Residue replacements in a nanobody against a Leptotrichia C40 family peptidase

The target was a C40 family peptidase from Leptotrichia: MTSSGAASTAVRDQIISFAQTKLGSPYVWGATGPNTFDCSGFVGYVFKKAANVSLPRVSSSQATFKPRISSMNMTKGDLVFFETTGKGRISHVGIYMGNRQFIHASSGSRRVTVSSLDSNFYNKTFRWAINPFSS

The starting nanobody, numbered sequentially along its chain, was: QVQLVESGGGLVQAGGSLRLSCAASGFTGSIEAWAWYRQAPGKEREWVAAIVPSSGLIRYADSVKGRFTISRDNAKNTVYLQMNSLKPEDTAVYYCNVLILYSNGNYETYWGQGTQVTVSA

Backbone model:
């Protein structure tokens, strides 16, 4: 784990590469790995396994444990957050891969997959990002 | 030292095909994931495709789905990207990426040097 709130490019690449080993894993509400996941459980598992970083368990807590950043300032390995239920609170999270792509455990797709921030659904539901390594 | 060597890039007219290869050597662990990325001038590097050796699972970015095919040869530690129906928008440097798991339980990721693909109108 890097000090000072910035992670090397290598650690961020490692997180993304490790996340890809879970592509296709089933979405199961409440699951935290190693073989099934909900959205925040997937992100927590990946960060713990690939970078030895512990994140809060639920997406709403993951969305507030560091300062918010806008989509204009995201870099690969940052967390991206969405409000997908219409109830006004963060309900979904993924790992940003760069170029407006993110990897996540999707209840809609019922599995870990890669989606685009430019799709209608995710463009409308996106709220903010977090650099999980910031100080 | 781990080496990833991409090959197969070049200049091709729109509608044409190329096959990229990436050979990995110099490691003692197991390959856990292969991916192809590409980077066009002035743009961020974007994910294109991935293959997970243990499950055989394959995924593609929407922009290449139906035109590109990722495959692998375990005996040669090589991943391929067959690119058909190429468009000028596919012009980029293509990079392979590999995640390796070592016996001590550590993961490491590695990048190749890249191979240029240029698609003329």
């Amino acid at each position: 784990m890097t000090s000072s709130g910035a992670a090397s490019t290598a650690v961020r690449d490692q997180i993304i590469s490790f996340a890809q080993t879970k592509l296709g894993s089933p979405y199961v509400w409440g699951a935290t790995g190693p073989n099934t996941f909900d959205c925040s459980g997937f992100v927590g598992y990946v960060f713990k396994k690939a970078a030895n970083v512990s994140l809060p368990r639920v997406s709403s807590s993951q969305a507030t444990f560091k300062p918010r950043i806008s989509s204009m300032n995201m870099t690969k390995g940052d967390l991206v957050f969405f409000e997908t239920t219409g109830k006004g609170r963060i309900s979904h999270v993924g790992i940003y891969m760069g170029n407006r792509q993110f990897i996540h455990a999707s209840s809609g797709s019922r599995r870990v997959t890669v989606s685009s921030l430019d799709s209608n659904f995710y463009n409308k539901t996106f709220r903010w990002a977090i650099n999980p390594f910031s100080s | 030292q781990v080496q990833l060597v991409e090959s197969g890039g070049g200049l091709v007219q729109a509608g044409g095909s190329l096959r990229l290869s990436c050979a990995a050597s110099g490691f003692t662990g197991s390959i856990e994931a292969w991916a192809w990325y590409r980077q066009a001038p002035g743009k961020e590097r974007e994910w294109v495709a991935a293959i997970v050796p243990s499950s055989g699972l394959i995924r593609y970015a929407d922009s290449v789905k139906g035109r590109f095919t990722i495959s692998r040869d375990n005996a040669k530690n090589t991943v391929y990207l067959q690119m058909n129906s190429l468009k000028p928008e596919d012009t980029a440097v293509y990079y392979c990426n590999v995640l390796i798991l070592y016996s001590n339980g550590n993961y490491e990721t590695y990048w190749g040097q890249g191979t240029q693909v240029t698609v003329s109108a």

All structures and effects on binding were computed, not measured.

The first round made the replacement A50Y in the binder's CDR2, and the predicted outcome was a large decline in binding. The alanine had only grazed target Q20 and L23, and with tyrosine the binder could not be placed reliably. Probably there was too little room for an aromatic ring.

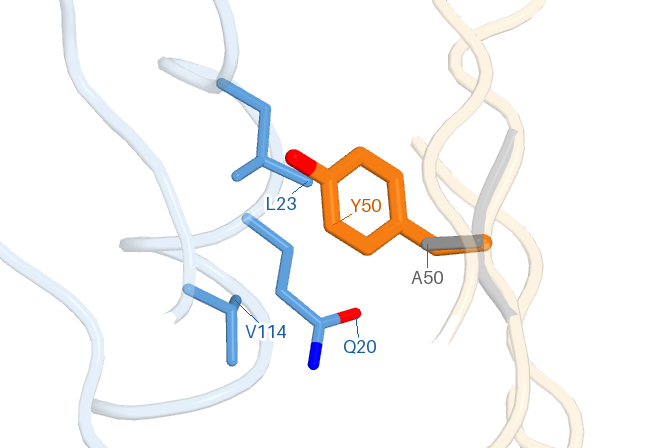
A50Y is laid onto the earlier design's pose near target Q20, L23 and V114, with the old side chain gray, the new one orange and target residues blue. The close-ups each come from a single predicted structure, whose polar contacts are dashed; only those that persist from model to model count as bonds in the text.

In the starting binder, L99F reduced predicted binding. This CDR3 leucine lay against S17 and F18 on a target helix, and phenylalanine reached Q14 and T21 as well. Elsewhere, binder W47 gained a hydrogen bond to target Q20, but binder W47, T109 and W111 lost their packing on target Q101, Q14 and D13, respectively. The ring seemed to win its contacts at its neighbours' expense, and the leucine stayed.

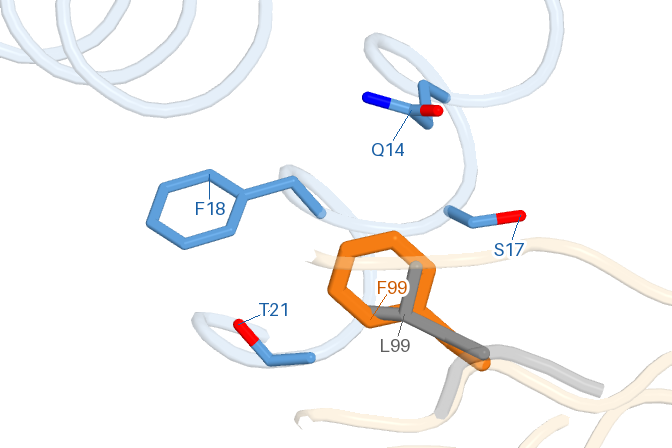
L99F is shown with target Q14, S17, F18 and T21.

When S55K was made, modelled binding went up. The serine in CDR2 had no consistent contact with the target, whereas lysine hydrogen-bonded to the backbone of target T21 and L23, and to S25. The helix gives way to a loop there, and exposed carbonyls at a helix's C-terminal end generally welcome an ammonium group. Binder E44 and W47 also gained hydrogen bonds to target Y96 and Q20, respectively, though W47 lost its packing on Q101. This design became the running best.

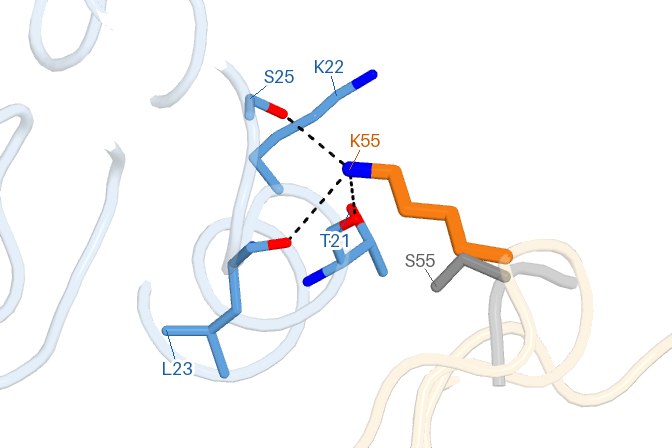
S55K is shown with target T21, K22, L23 and S25.

Binding after V52I was predicted to be stronger. The CDR2 valine had rested on target T21, and isoleucine, one carbon larger, covered Q20 too. That extra packing apparently outweighed the loss of the hydrogen bond from binder Y37 to Q20, and I52 was carried forward with K55.

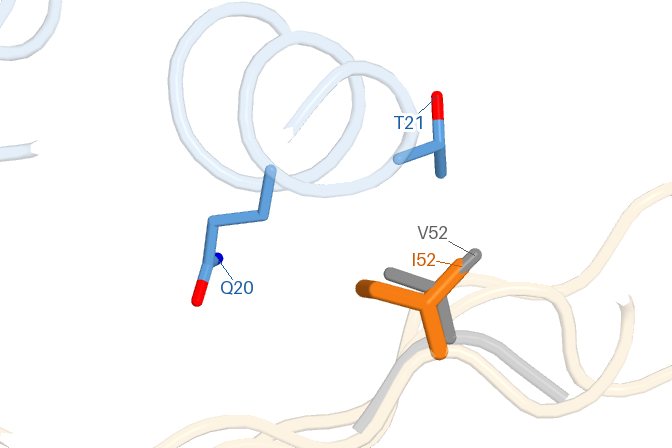
V52I is shown with target Q20 and T21.

Next came T109F, which gave a looser predicted binder than the running best. The CDR3 threonine had sat against target D13 and Q14 while hydrogen-bonding to S17. With phenylalanine the binder took a different pose, its ring meeting Q14 and the target's own A50. Added bulk and the missing hydroxyl may both have unsettled the earlier fit.

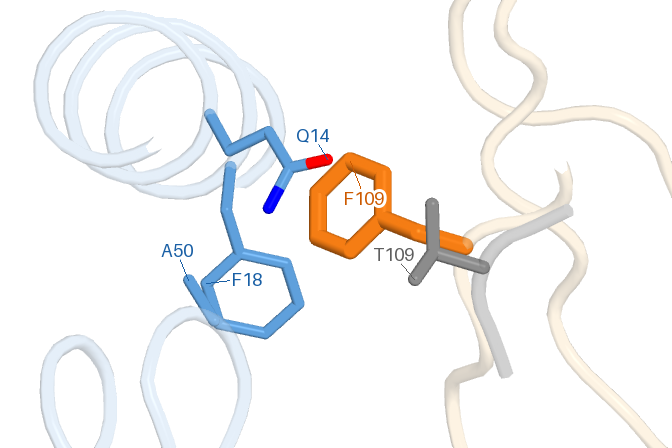
T109F is shown with target Q14, F18 and A50, with the old binder laid onto the new pose.

In the model, N97L appeared to leave the binder far worse at binding. The asparagine, at the base of CDR3, had hydrogen-bonded to target S17, and the variant found no convincing pose. Leucine is of similar size but its side chain cannot make that bond, which suggested that polarity mattered here.

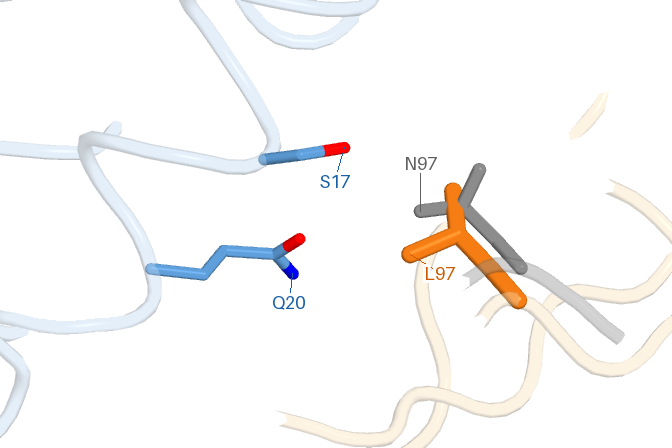
N97L is shown with target S17 and Q20.

The replacement E32D was made in CDR1, and the computed result was a steep decline. Both glutamate and aspartate merely brushed target T21, and binder Y37 even regained its hydrogen bond to target Q20. The contacts did not explain this loss.

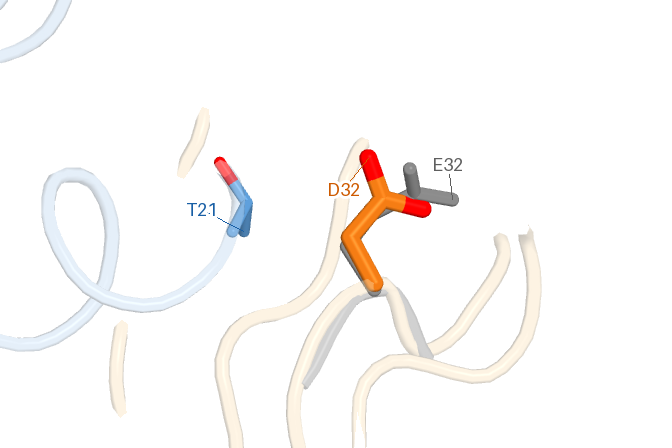
E32D is shown with target T21.

K55Q sharply reduced predicted binding. Lysine had tied the binder to target S25 and the backbone of T21 and L23, and with glutamine no dependable complex emerged. Glutamine can donate hydrogen bonds, but it is shorter and neutral, so reach, charge or both were probably needed.

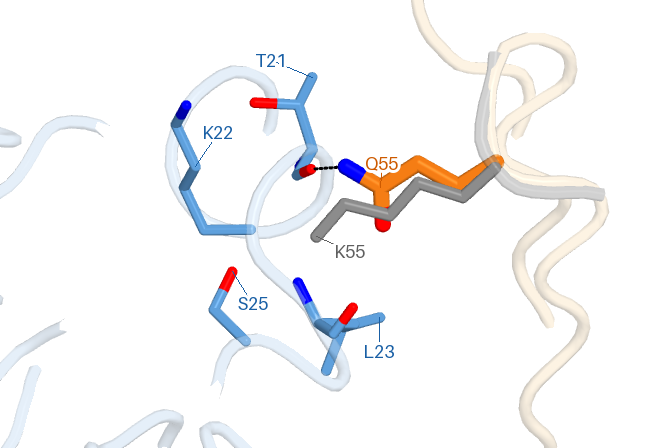
K55Q is shown with target T21, K22, L23 and S25.

With Y107D in the binder, expected binding went down a long way. This CDR3 tyrosine had leaned on target Q14 and F18, with its backbone hydrogen-bonded to Q14. The variant's placement was uncertain, but a short carboxylate would plausibly be a poor substitute for a ring beside the hydrophobic F18.

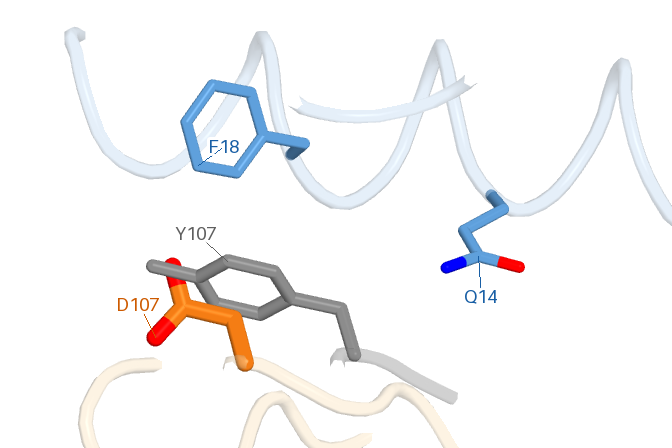
Y107D is shown with target Q14 and F18.

Predicted binding after K55G was much weaker. Glycine left no side chain to take over lysine's hydrogen bonds at the end of the target helix, and the binder had no well-defined pose. Greater flexibility in CDR2 may have added to the cost.

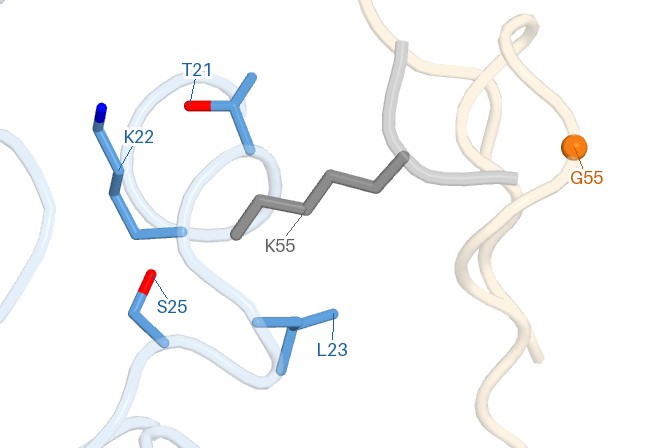
K55G is laid onto the earlier design's pose near target T21, K22, L23 and S25.

Another round evaluated N97E, and the result was modelled as a far looser binder than the running best. Where asparagine had bonded to target S17, glutamate gave no trustworthy arrangement to inspect. Since both leucine and this longer, charged residue fared badly, the site seemed to call for a compact, neutral hydrogen-bonding group.

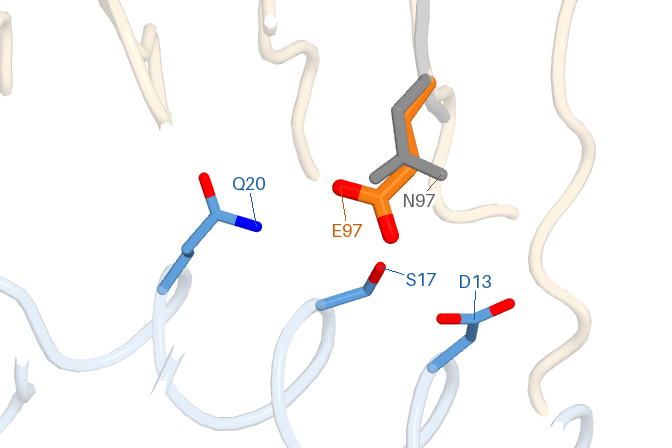
N97E is laid onto the earlier design's pose near target D13, S17 and Q20.

In the calculation, K55S left the binder much worse at binding. The restored serine again made no lasting contact. Binder Y37 and E46 recovered hydrogen bonds to target Q20 and N99, respectively, and binder W47 settled back against target Q101, but these evidently did not make up for the lysine's bonds.

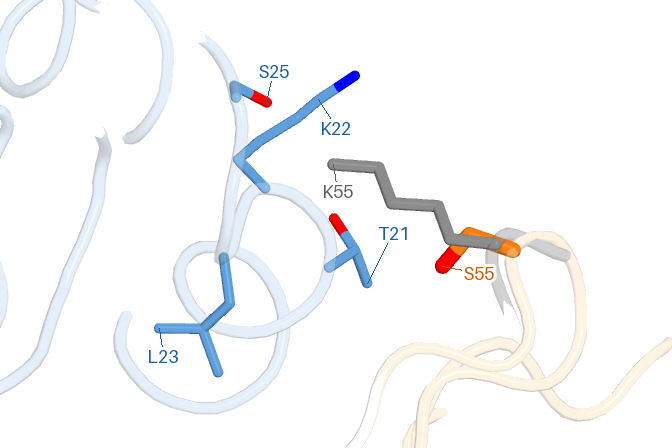
K55S is shown with target T21, K22, L23 and S25.

The replacement A35T was made in CDR1, and the outcome was a large predicted decline. Alanine and threonine alike made only glancing contact with target Q20, so the contacts offered no explanation. The running best still carried just S55K+V52I.

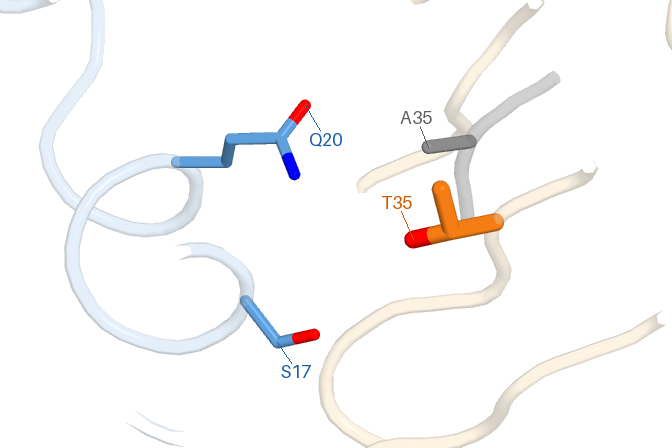
A35T is shown with target S17 and Q20.

In that binder, A33V greatly boosted predicted binding. The CDR1 alanine had scarcely reached target S17 and T21, while valine packed against Q20 and T21, probably filling a gap beside the helix. Binder I52 shifted its packing from target Q20 to L23, binder Y37 regained its hydrogen bond to Q20, and binder E44 came to rest on target Y96. The valine joined the running best.

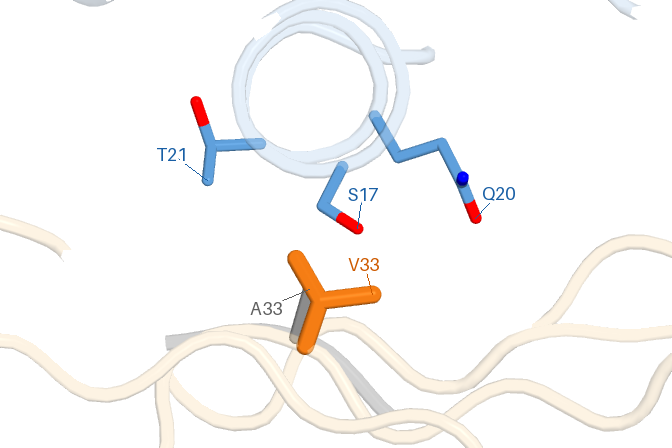
A33V is shown with target S17, Q20 and T21.

When E108Q was made, computed binding stayed about the same. Either side chain at this CDR3 position only skimmed target Q14, so the charge seemed to matter little. The replacement was not kept.

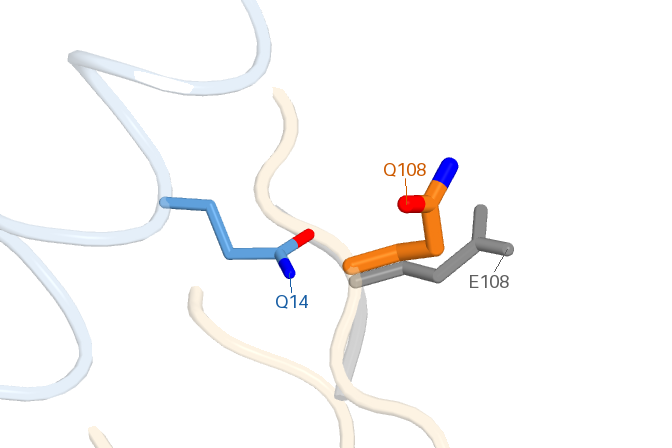
E108Q is shown with target Q14.

The best design overall was A33V+V52I+K55's parent replacement S55K, that is, A33V+V52I+S55K, with a confidently modelled interface and far better predicted binding than the start: QVQLVESGGGLVQAGGSLRLSCAASGFTGSIEVWAWYRQAPGKEREWVAAIIPSKGLIRYADSVKGRFTISRDNAKNTVYLQMNSLKPEDTAVYYCNVLILYSNGNYETYWGQGTQVTVSA

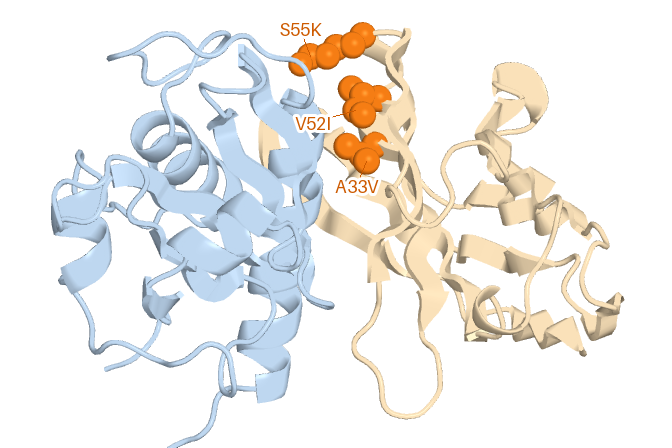
The final complex is shown with the target pale blue, the binder pale orange and the side chains from A33V+V52I+S55K as orange spheres.

Taken together, the predictions favored a binder that fitted closely along the target helix from D13 to T21 and capped its end. That meant lysine at binder position 55, where glutamine, glycine and serine all fell well short, and modestly larger aliphatic side chains, V33 and I52, over target Q20, T21 and L23. In CDR3 they favored the small polar N97 and T109 for bonding to target S17, with L99 and the aromatic Y107 covering target F18.

The binder's framework also carried part of the modelled interface, although it was never varied. Its Y37 and W47 bonded to target Q20 and its W111 to target D13, while its E44, E46 and W47 met the target's strands and turn from Y96 to Q101. The predictions argued against aromatic bulk at binder positions 50, 99 and 109, leucine at 97, and acidic residues at 97 or 107. They also disfavored the mild-looking E32D and A35T, so light contact with the target did not mean that a position was free to change.